# A helical minibinder against the putative acetyltransferase YdaF

An asparagine in a loop near the N terminus of YdaF, a putative ribosomal N-acetyltransferase, offers a binder hydrogen bonds from both its side chain and its backbone. Beside it lies a strand surface that mixes hydrophobic and charged residues. The binder studied here is a helical protein of 63 residues. All structures and binding effects described are computed predictions, not experimental observations.

Target sequence: MDFNFNKNHILEDAAVLLRPLQESDAEHLLEISENEPETWTYSQVKANGKENLSNYIKIAVEARKRKEQFPFIVLDKKSGQYAGSTRFYDINFPQKTLQLGFTWYGSAFRGTGLNKHCKFLLLQFAFETLQMERVEFRADANNERSIAAMKSIGCTVEGILRSTMYTGEGESRRDSIILSILKKEWFDSVK

Starting binder: QGLTAEFSMEIMELLFEDLVAVIEEGEESGTLNSPETMKEAMDILREYGSYERRFFAALKKEQ

This is the structural model for those sequences.
């Protein structure tokens, strides 16, 4: 059964709301983009500054139109502000696998518990609604904060793939760490 | 709960897009009257109504 890219999936709990990212959302994320360029230190596509942010969002929205990725914008209910973005990508319906990534938040929203709510909603959707067997996460092997966050939600480290890509600046190579959660683990312990 | 009128309206607009898409697909495929199409449309309408109530509740707090 194919993923319905045309449906506007909305995920919500008491702390957060996730809805499809739209081109008009550039205005909601602009303050973070202009004031916090370090947010995209480990990203292949940078979103710092108005032009980069518009391009970042356009790429994500077009990937949804091509039925390749599904990007969300995250609303923090406590502050009433848009906090950042996250995305399903590398979606493989026959094998029932997908990757969860392209996740970033403005600094005011990091370390607040927001990401835990977002990950819970996204994992619940992937395993319970989409009936996925595996959700995969990738990060720069040097991104200690991201790795710790993924371990804290119950991910299993699978290994490090050496020299998988250039850094976003394009000057050096980086290793990628692979983590995952399986459907059985979601129901037995992670949920 | 905790949603502003603006946020609730944005969700309502997305749900309306979904409803239109269901109707257009059903018309194109000849399945407008199928139980599956009807259930999908009704589920969207119920969710829309939930956000509509929150929209109006948020507007009243502005007074």

The binder's first helix runs along the site, with Phe7 against target Leu75, Gly80 and Tyr82, and Ile11 against target Ile10, Leu17 and Arg19. Further along, binder Leu14, Glu17 and Asp18 gather around the loop asparagine, Asn8. From the second helix, Tyr51 and Arg54 reach target Glu12. Each design is made from and compared with the reference, the best binder up to that point.

## 1. Phe7Gly + Leu15Phe

The predicted effect is strongly negative. Glycine gives up the ring that covers target Leu75, Gly80 and Tyr82, leaving only a faint contact with Tyr82. Phe15 meets target Ile10 as the leucine does, while binder Leu3 loses target Lys77. Lost packing and glycine's poor helix propensity are plausible causes, but the bulkier residue at 15 may also contribute.

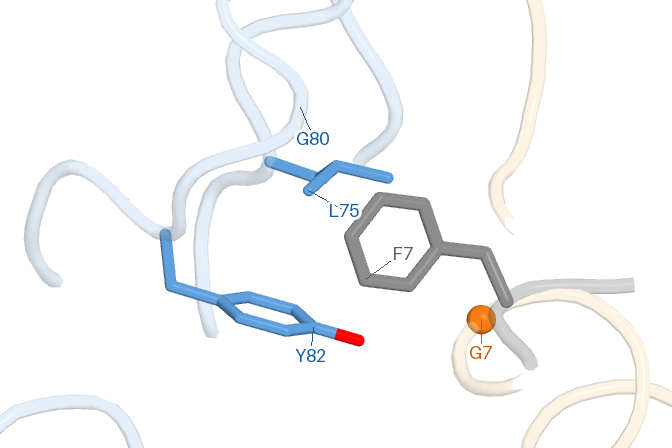
Phe7Gly beside target Leu75, Gly80 and Tyr82, with the old side chain in gray, the new in orange and the target's residues in blue. Each close-up shows one of several predicted models, with close polar atoms joined by dashes; the text counts only contacts that most of the models share.

## 2. Phe7Gln + Glu27Ile

The calculation heavily disfavors this pair and cannot place the binder reliably, so no new contacts can be read. Gln7 puts a polar amide where the ring meets target Leu75, Gly80 and Tyr82. Ile27 replaces a first-helix glutamate that has no persistent partner on the target. This design alone cannot show which substitution is responsible.

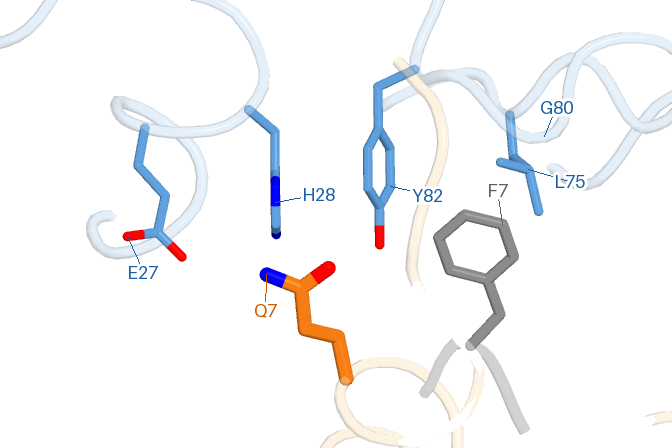
Phe7Gln, overlaid on the earlier design's pose, with target Glu27, His28, Leu75, Gly80 and Tyr82.

## 3. Asp18Asn

This substitution is predicted to be highly beneficial, and the design becomes the reference. Like the aspartate, Asn18 rests against target Lys7 and Asn8 and hydrogen-bonds to the backbone and side chain of Asn8. The contacts therefore do not explain the gain. One possibility is that a neutral amide, which can donate as well as accept hydrogen bonds, fits the same space while costing less to desolvate than a carboxylate.

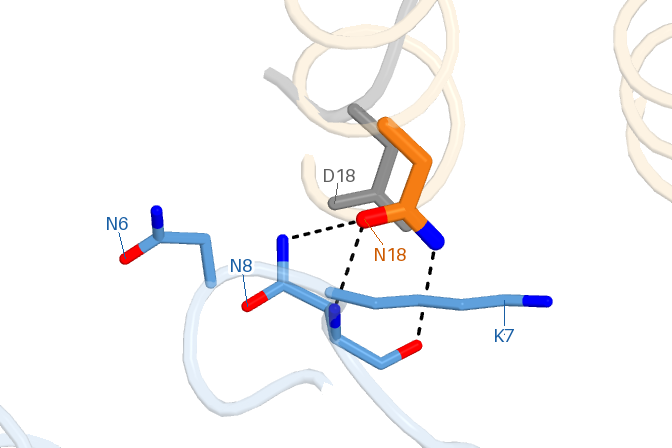
Asp18Asn beside target Asn6, Lys7 and Asn8.

## 4. Glu17Leu + Asn18Met

Together these are expected to hurt badly, and the model finds no trustworthy binding mode. In the reference, both binder side chains hydrogen-bond to target Asn8. Leucine and methionine cannot take over that role, which suggests that this loop needs polar partners, although the two losses cannot be weighed separately.

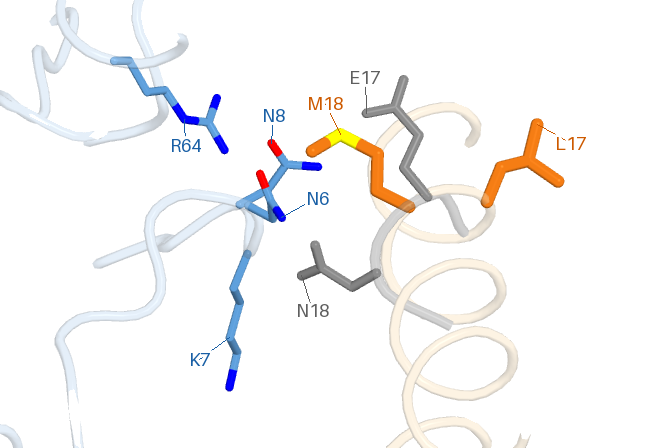
Glu17Leu and Asn18Met, overlaid on the earlier design's pose, with target Asn6, Lys7, Asn8 and Arg64.

## 5. Tyr51Val

The design is inferior by the score. Binder Tyr51 reaches from the second helix to lie against target Glu12 and hydrogen-bond to it, whereas valine makes no lasting contact. The short, branched side chain apparently lacks both the reach and the hydroxyl to serve here.

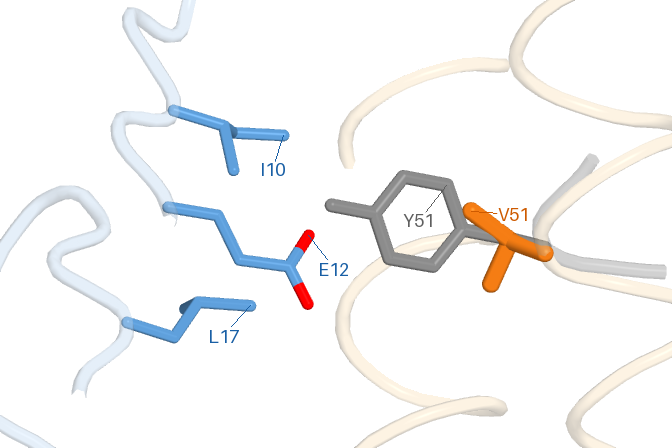
Tyr51Val near target Ile10, Glu12 and Leu17.

## 6. Ile11Val + Leu14Asn

The pair is predicted to be severely deleterious. Val11 keeps target Ile10 and Leu17 but no longer reaches Arg19. Asn14 retains the backbone hydrogen bond to target Asn8, yet it too leaves Arg19, touching Ile10 instead, and binder Leu15 loses Ile10. Both substitutions remove nonpolar surface, so thinner packing at the center of the interface is a likely cause.

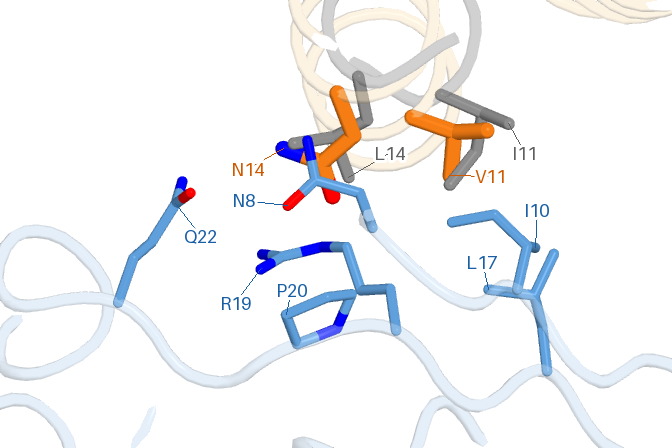
Ile11Val and Leu14Asn among target Asn8, Ile10, Leu17, Arg19, Pro20 and Gln22.

## 7. Phe7Pro + Arg54Glu

The predicted effect is neutral, and the reference stays. Pro7 keeps target Leu75 but loses Gly80 and Tyr82. Glu54 turns a salt bridge with target Glu12 into a like-charge approach, while removing the arginine's unfavorable proximity to target Lys77. Binder Glu10 gains a hydrogen bond to target His28, and binder Glu6 comes near the similarly charged target Glu27. Gains and losses may cancel, but neither the ring nor the salt bridge appears indispensable.

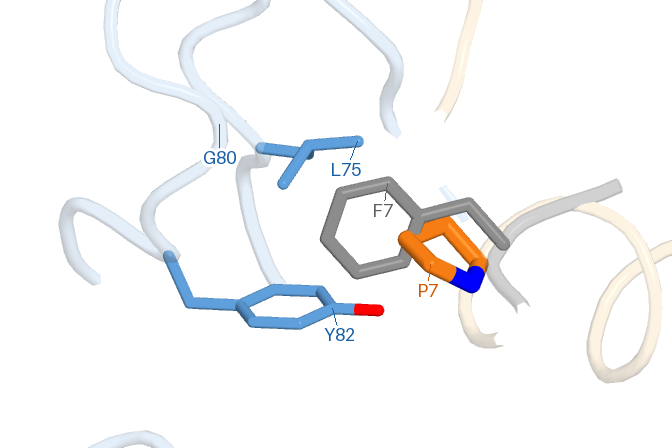
Phe7Pro beside target Leu75, Gly80 and Tyr82.

## 8. Ile11Met

This single change is strongly disfavored by the calculation. Methionine still meets target Ile10, Leu17 and Arg19, but the binder shifts. Its Leu3 leaves target Leu17 and Lys77, and its Phe7 leaves Leu75. Binder Ala5 and Glu6 take up Leu75 and Lys77, which brings Glu6 near the negative charge of target Glu12. The branched shape of isoleucine seems to seat the helix in a way that a longer, flexible chain does not.

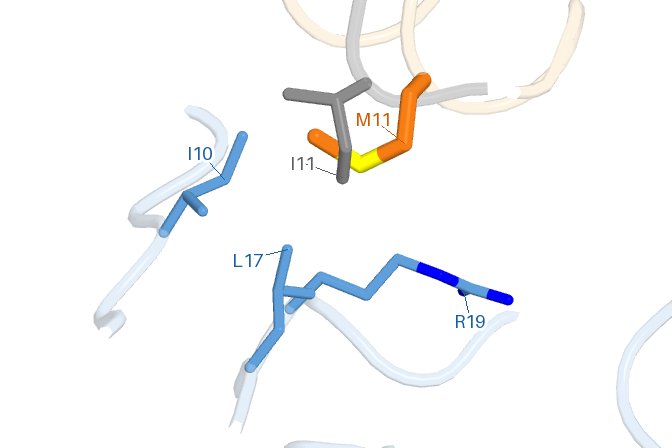
Ile11Met against target Ile10, Leu17 and Arg19.

## 9. Gln1Met

The substitution is expected neither to help nor to hurt, and it is not kept. Binder Gln1 only grazes target Lys77, while methionine lies against Lys77 and Lys78. Contact between a chain end and flexible lysines is probably too loose to matter much.

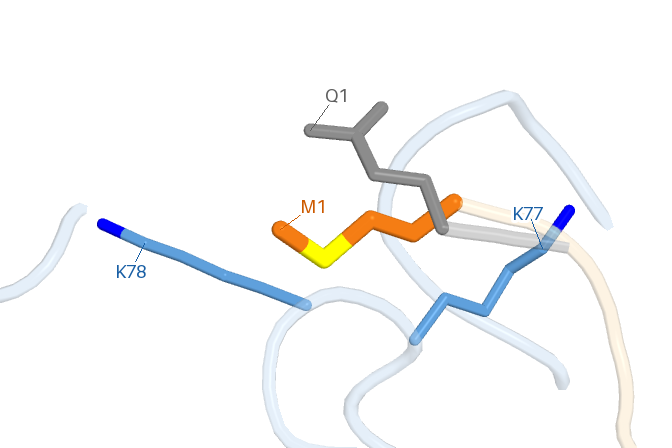
Gln1Met beside target Lys77 and Lys78.

## 10. Leu3Glu + Glu17Asp

Here the predicted effect is negative. Binder Leu3, in the N-terminal loop, covers target Leu17 and Lys77. Glutamate gives up this packing and brings its charge near target Glu12. At binder position 17, the shorter aspartate only brushes target Asn8 and loses the hydrogen bond. Either change could account for the decline.

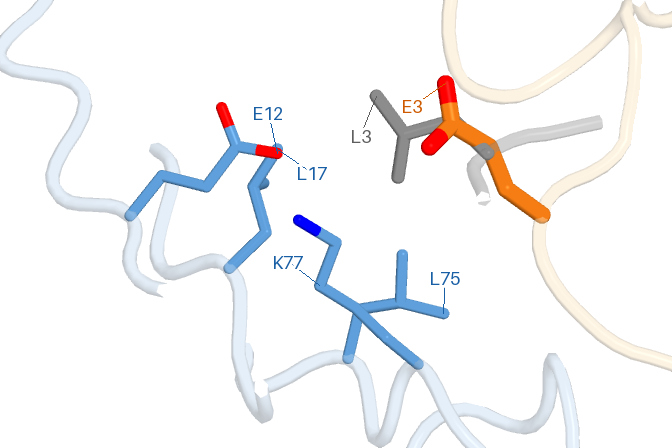
Leu3Glu near target Glu12, Leu17, Leu75 and Lys77.

## 11. Glu10Asp

The calculation rates this design level with the reference, which is retained. Binder Glu10 forms a salt bridge with target Arg19 and a hydrogen bond to Tyr82, and aspartate reaches both only marginally. These links may be worth little because water competes well for the same groups. Aspartate does keep the negative charge, so the value of the charge itself remains open.

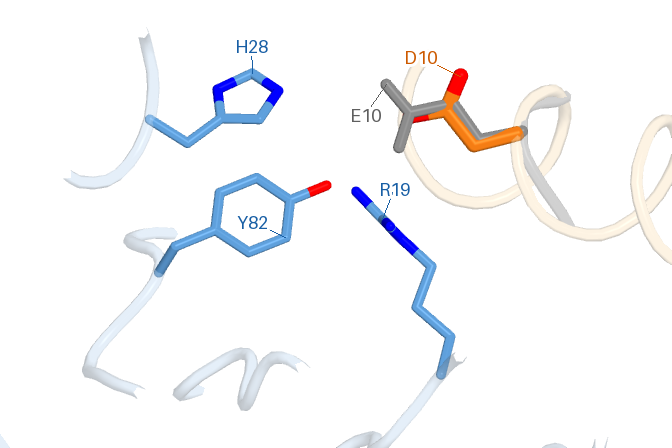
Glu10Asp near target Arg19, His28 and Tyr82.

## 12. Phe7Gln + Ser50Asn

This design is superior by the score and becomes the reference, carrying both substitutions forward along with Asn18. Gln7 keeps target Leu75, gives up the ring's packing with Gly80 and Tyr82, and hydrogen-bonds to the Gly80 backbone. Position 50, in the second helix, has no regular target contact as serine or asparagine.

The new hydrogen bond is an attractive explanation, but an indirect effect of Asn50 cannot be excluded. Gln7 also appears in design 2, alongside Ile27 and Asp18, so its predicted value evidently has to be judged in context.

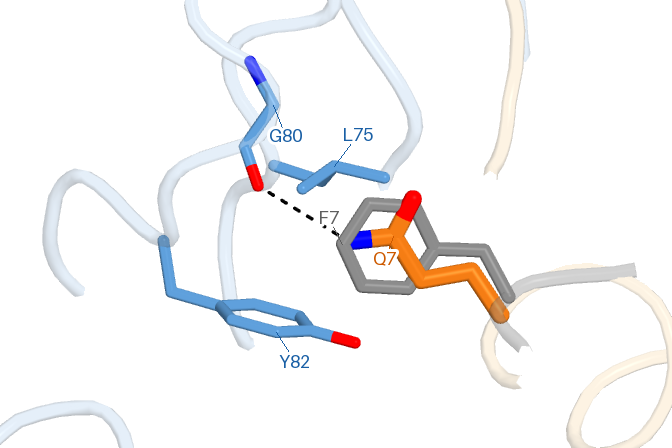
Phe7Gln beside target Leu75, Gly80 and Tyr82.

## 13. Leu14Thr + Glu47Phe

The pair is expected to hurt considerably. Thr14 touches target Asn8 and Ile10, but loses the backbone hydrogen bond to Asn8 and the packing with Arg19. Binder Leu3 also parts from target Lys77. Phe47 finds no stable partner where the glutamate skims target Ile10. The contacts point toward position 14, where a small β-branched residue may fill the space poorly, though Phe47 could share the blame.

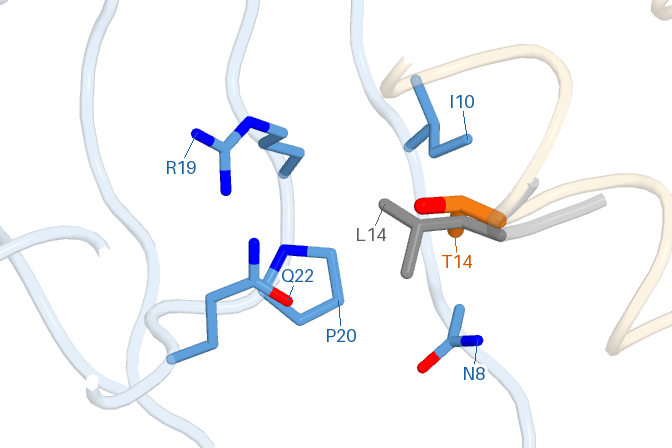
Leu14Thr among target Asn8, Ile10, Arg19, Pro20 and Gln22.

## 14. Leu14Gln + Glu40Tyr

By the score, this design is far inferior. Gln14 keeps the backbone hydrogen bond to target Asn8 and adds bonds to Gln22 and the Pro20 backbone, while Tyr40 settles against target Lys7. However, binder positions 11 and 14 both lose target Arg19, Leu15 loses Ile10, and Leu3 loses Lys77. The new contacts apparently do not repay the disturbed packing. Asparagine, threonine and glutamine at 14 all let go of Arg19, although each comes with a second substitution.

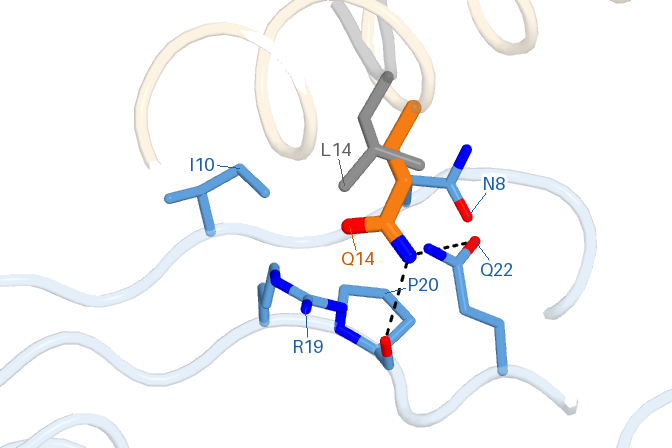
Leu14Gln among target Asn8, Ile10, Arg19, Pro20 and Gln22.

## 15. Leu3Lys + Tyr51Lys

These substitutions are predicted to be markedly deleterious. Lys3 abandons target Leu17 and Lys77 for glancing contact with Gly80 and Gln81. Lys51 forms a salt bridge with target Glu12 but gives up the tyrosine's packing against Glu12 and Leu17. Target Leu17 thus loses cover from both positions, and an ion pair seems to be poor compensation.

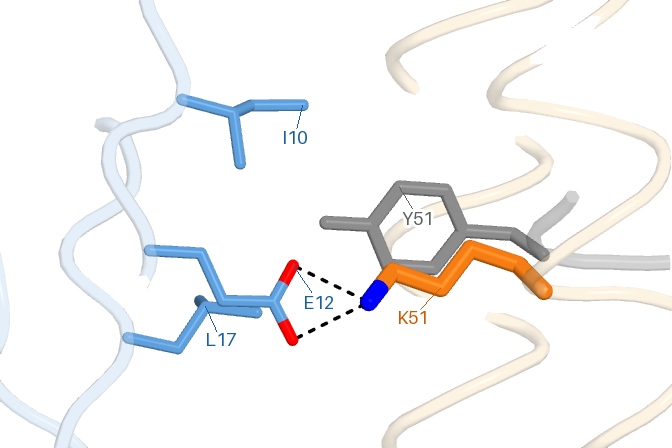
Tyr51Lys near target Ile10, Glu12 and Leu17.

## 16. Gln1Asp + Asn18Gln

The calculation strongly disfavors the combination. Asp1 gains a hydrogen bond to target Lys77 through its backbone. Gln18 lies against target Lys7 and still bonds to the Asn8 backbone, but loses the Asn8 side chain. Binder Glu17 also loses its bond to Asn8, Leu14 loses target Arg19, and Leu3 loses Lys77. An amide one methylene longer plausibly upsets the arrangement around the loop, although Asp1 is not tested separately.

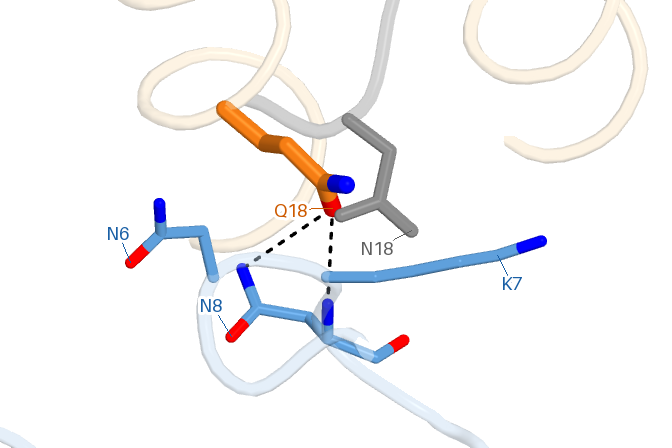
Asn18Gln beside target Asn6, Lys7 and Asn8.

## The resulting binder

The best overall is design 12, which differs from the start by Phe7Gln + Asp18Asn + Ser50Asn. It is predicted to be far superior to the starting binder, and its interface is modelled with confidence.

Final binder: QGLTAEQSMEIMELLFENLVAVIEEGEESGTLNSPETMKEAMDILREYGNYERRFFAALKKEQ

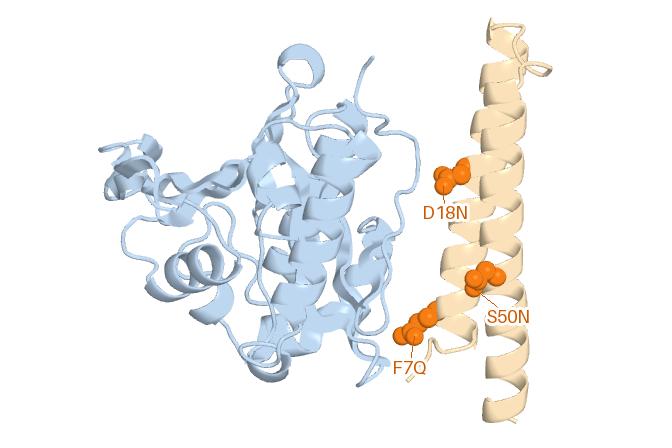
The final complex, with the target in pale blue, the binder in pale orange and the side chains that differ from the start as orange spheres.

## What YdaF asks of a binder

At target Asn8, the predictions favor a short, neutral amide at binder position 18, the only gain traced to a single substitution. Beside it they favor Glu17, which is long enough to hydrogen-bond to the same asparagine. Designs with hydrophobic residues at these two positions, a shorter one at 17 or a longer one at 18 are all disfavored.

Over target Ile10, Leu17 and Arg19, the predictions favor well-fitted nonpolar side chains: Ile11 and Leu14 in the center, flanked by Leu3 and Leu15. Tyr51 adds ring packing and a hydrogen bond to target Glu12. The changes to avoid are methionine at 11, valine at 51 and, on the evidence of paired substitutions, polar residues at 14 and charged ones at 3.

The rim is more permissive. Position 7 need not be aromatic, and the designs that hold or improve their predicted standing after a change there keep contact with target Leu75. Glutamine, which also reaches the Gly80 backbone, is favored in the company of Asn18 and Asn50. Position 1 accepts methionine and position 10 accepts aspartate with little predicted change. Across the site, the predictions favor preserving the central packing and the fit around Asn8 over adding polar contacts at their expense.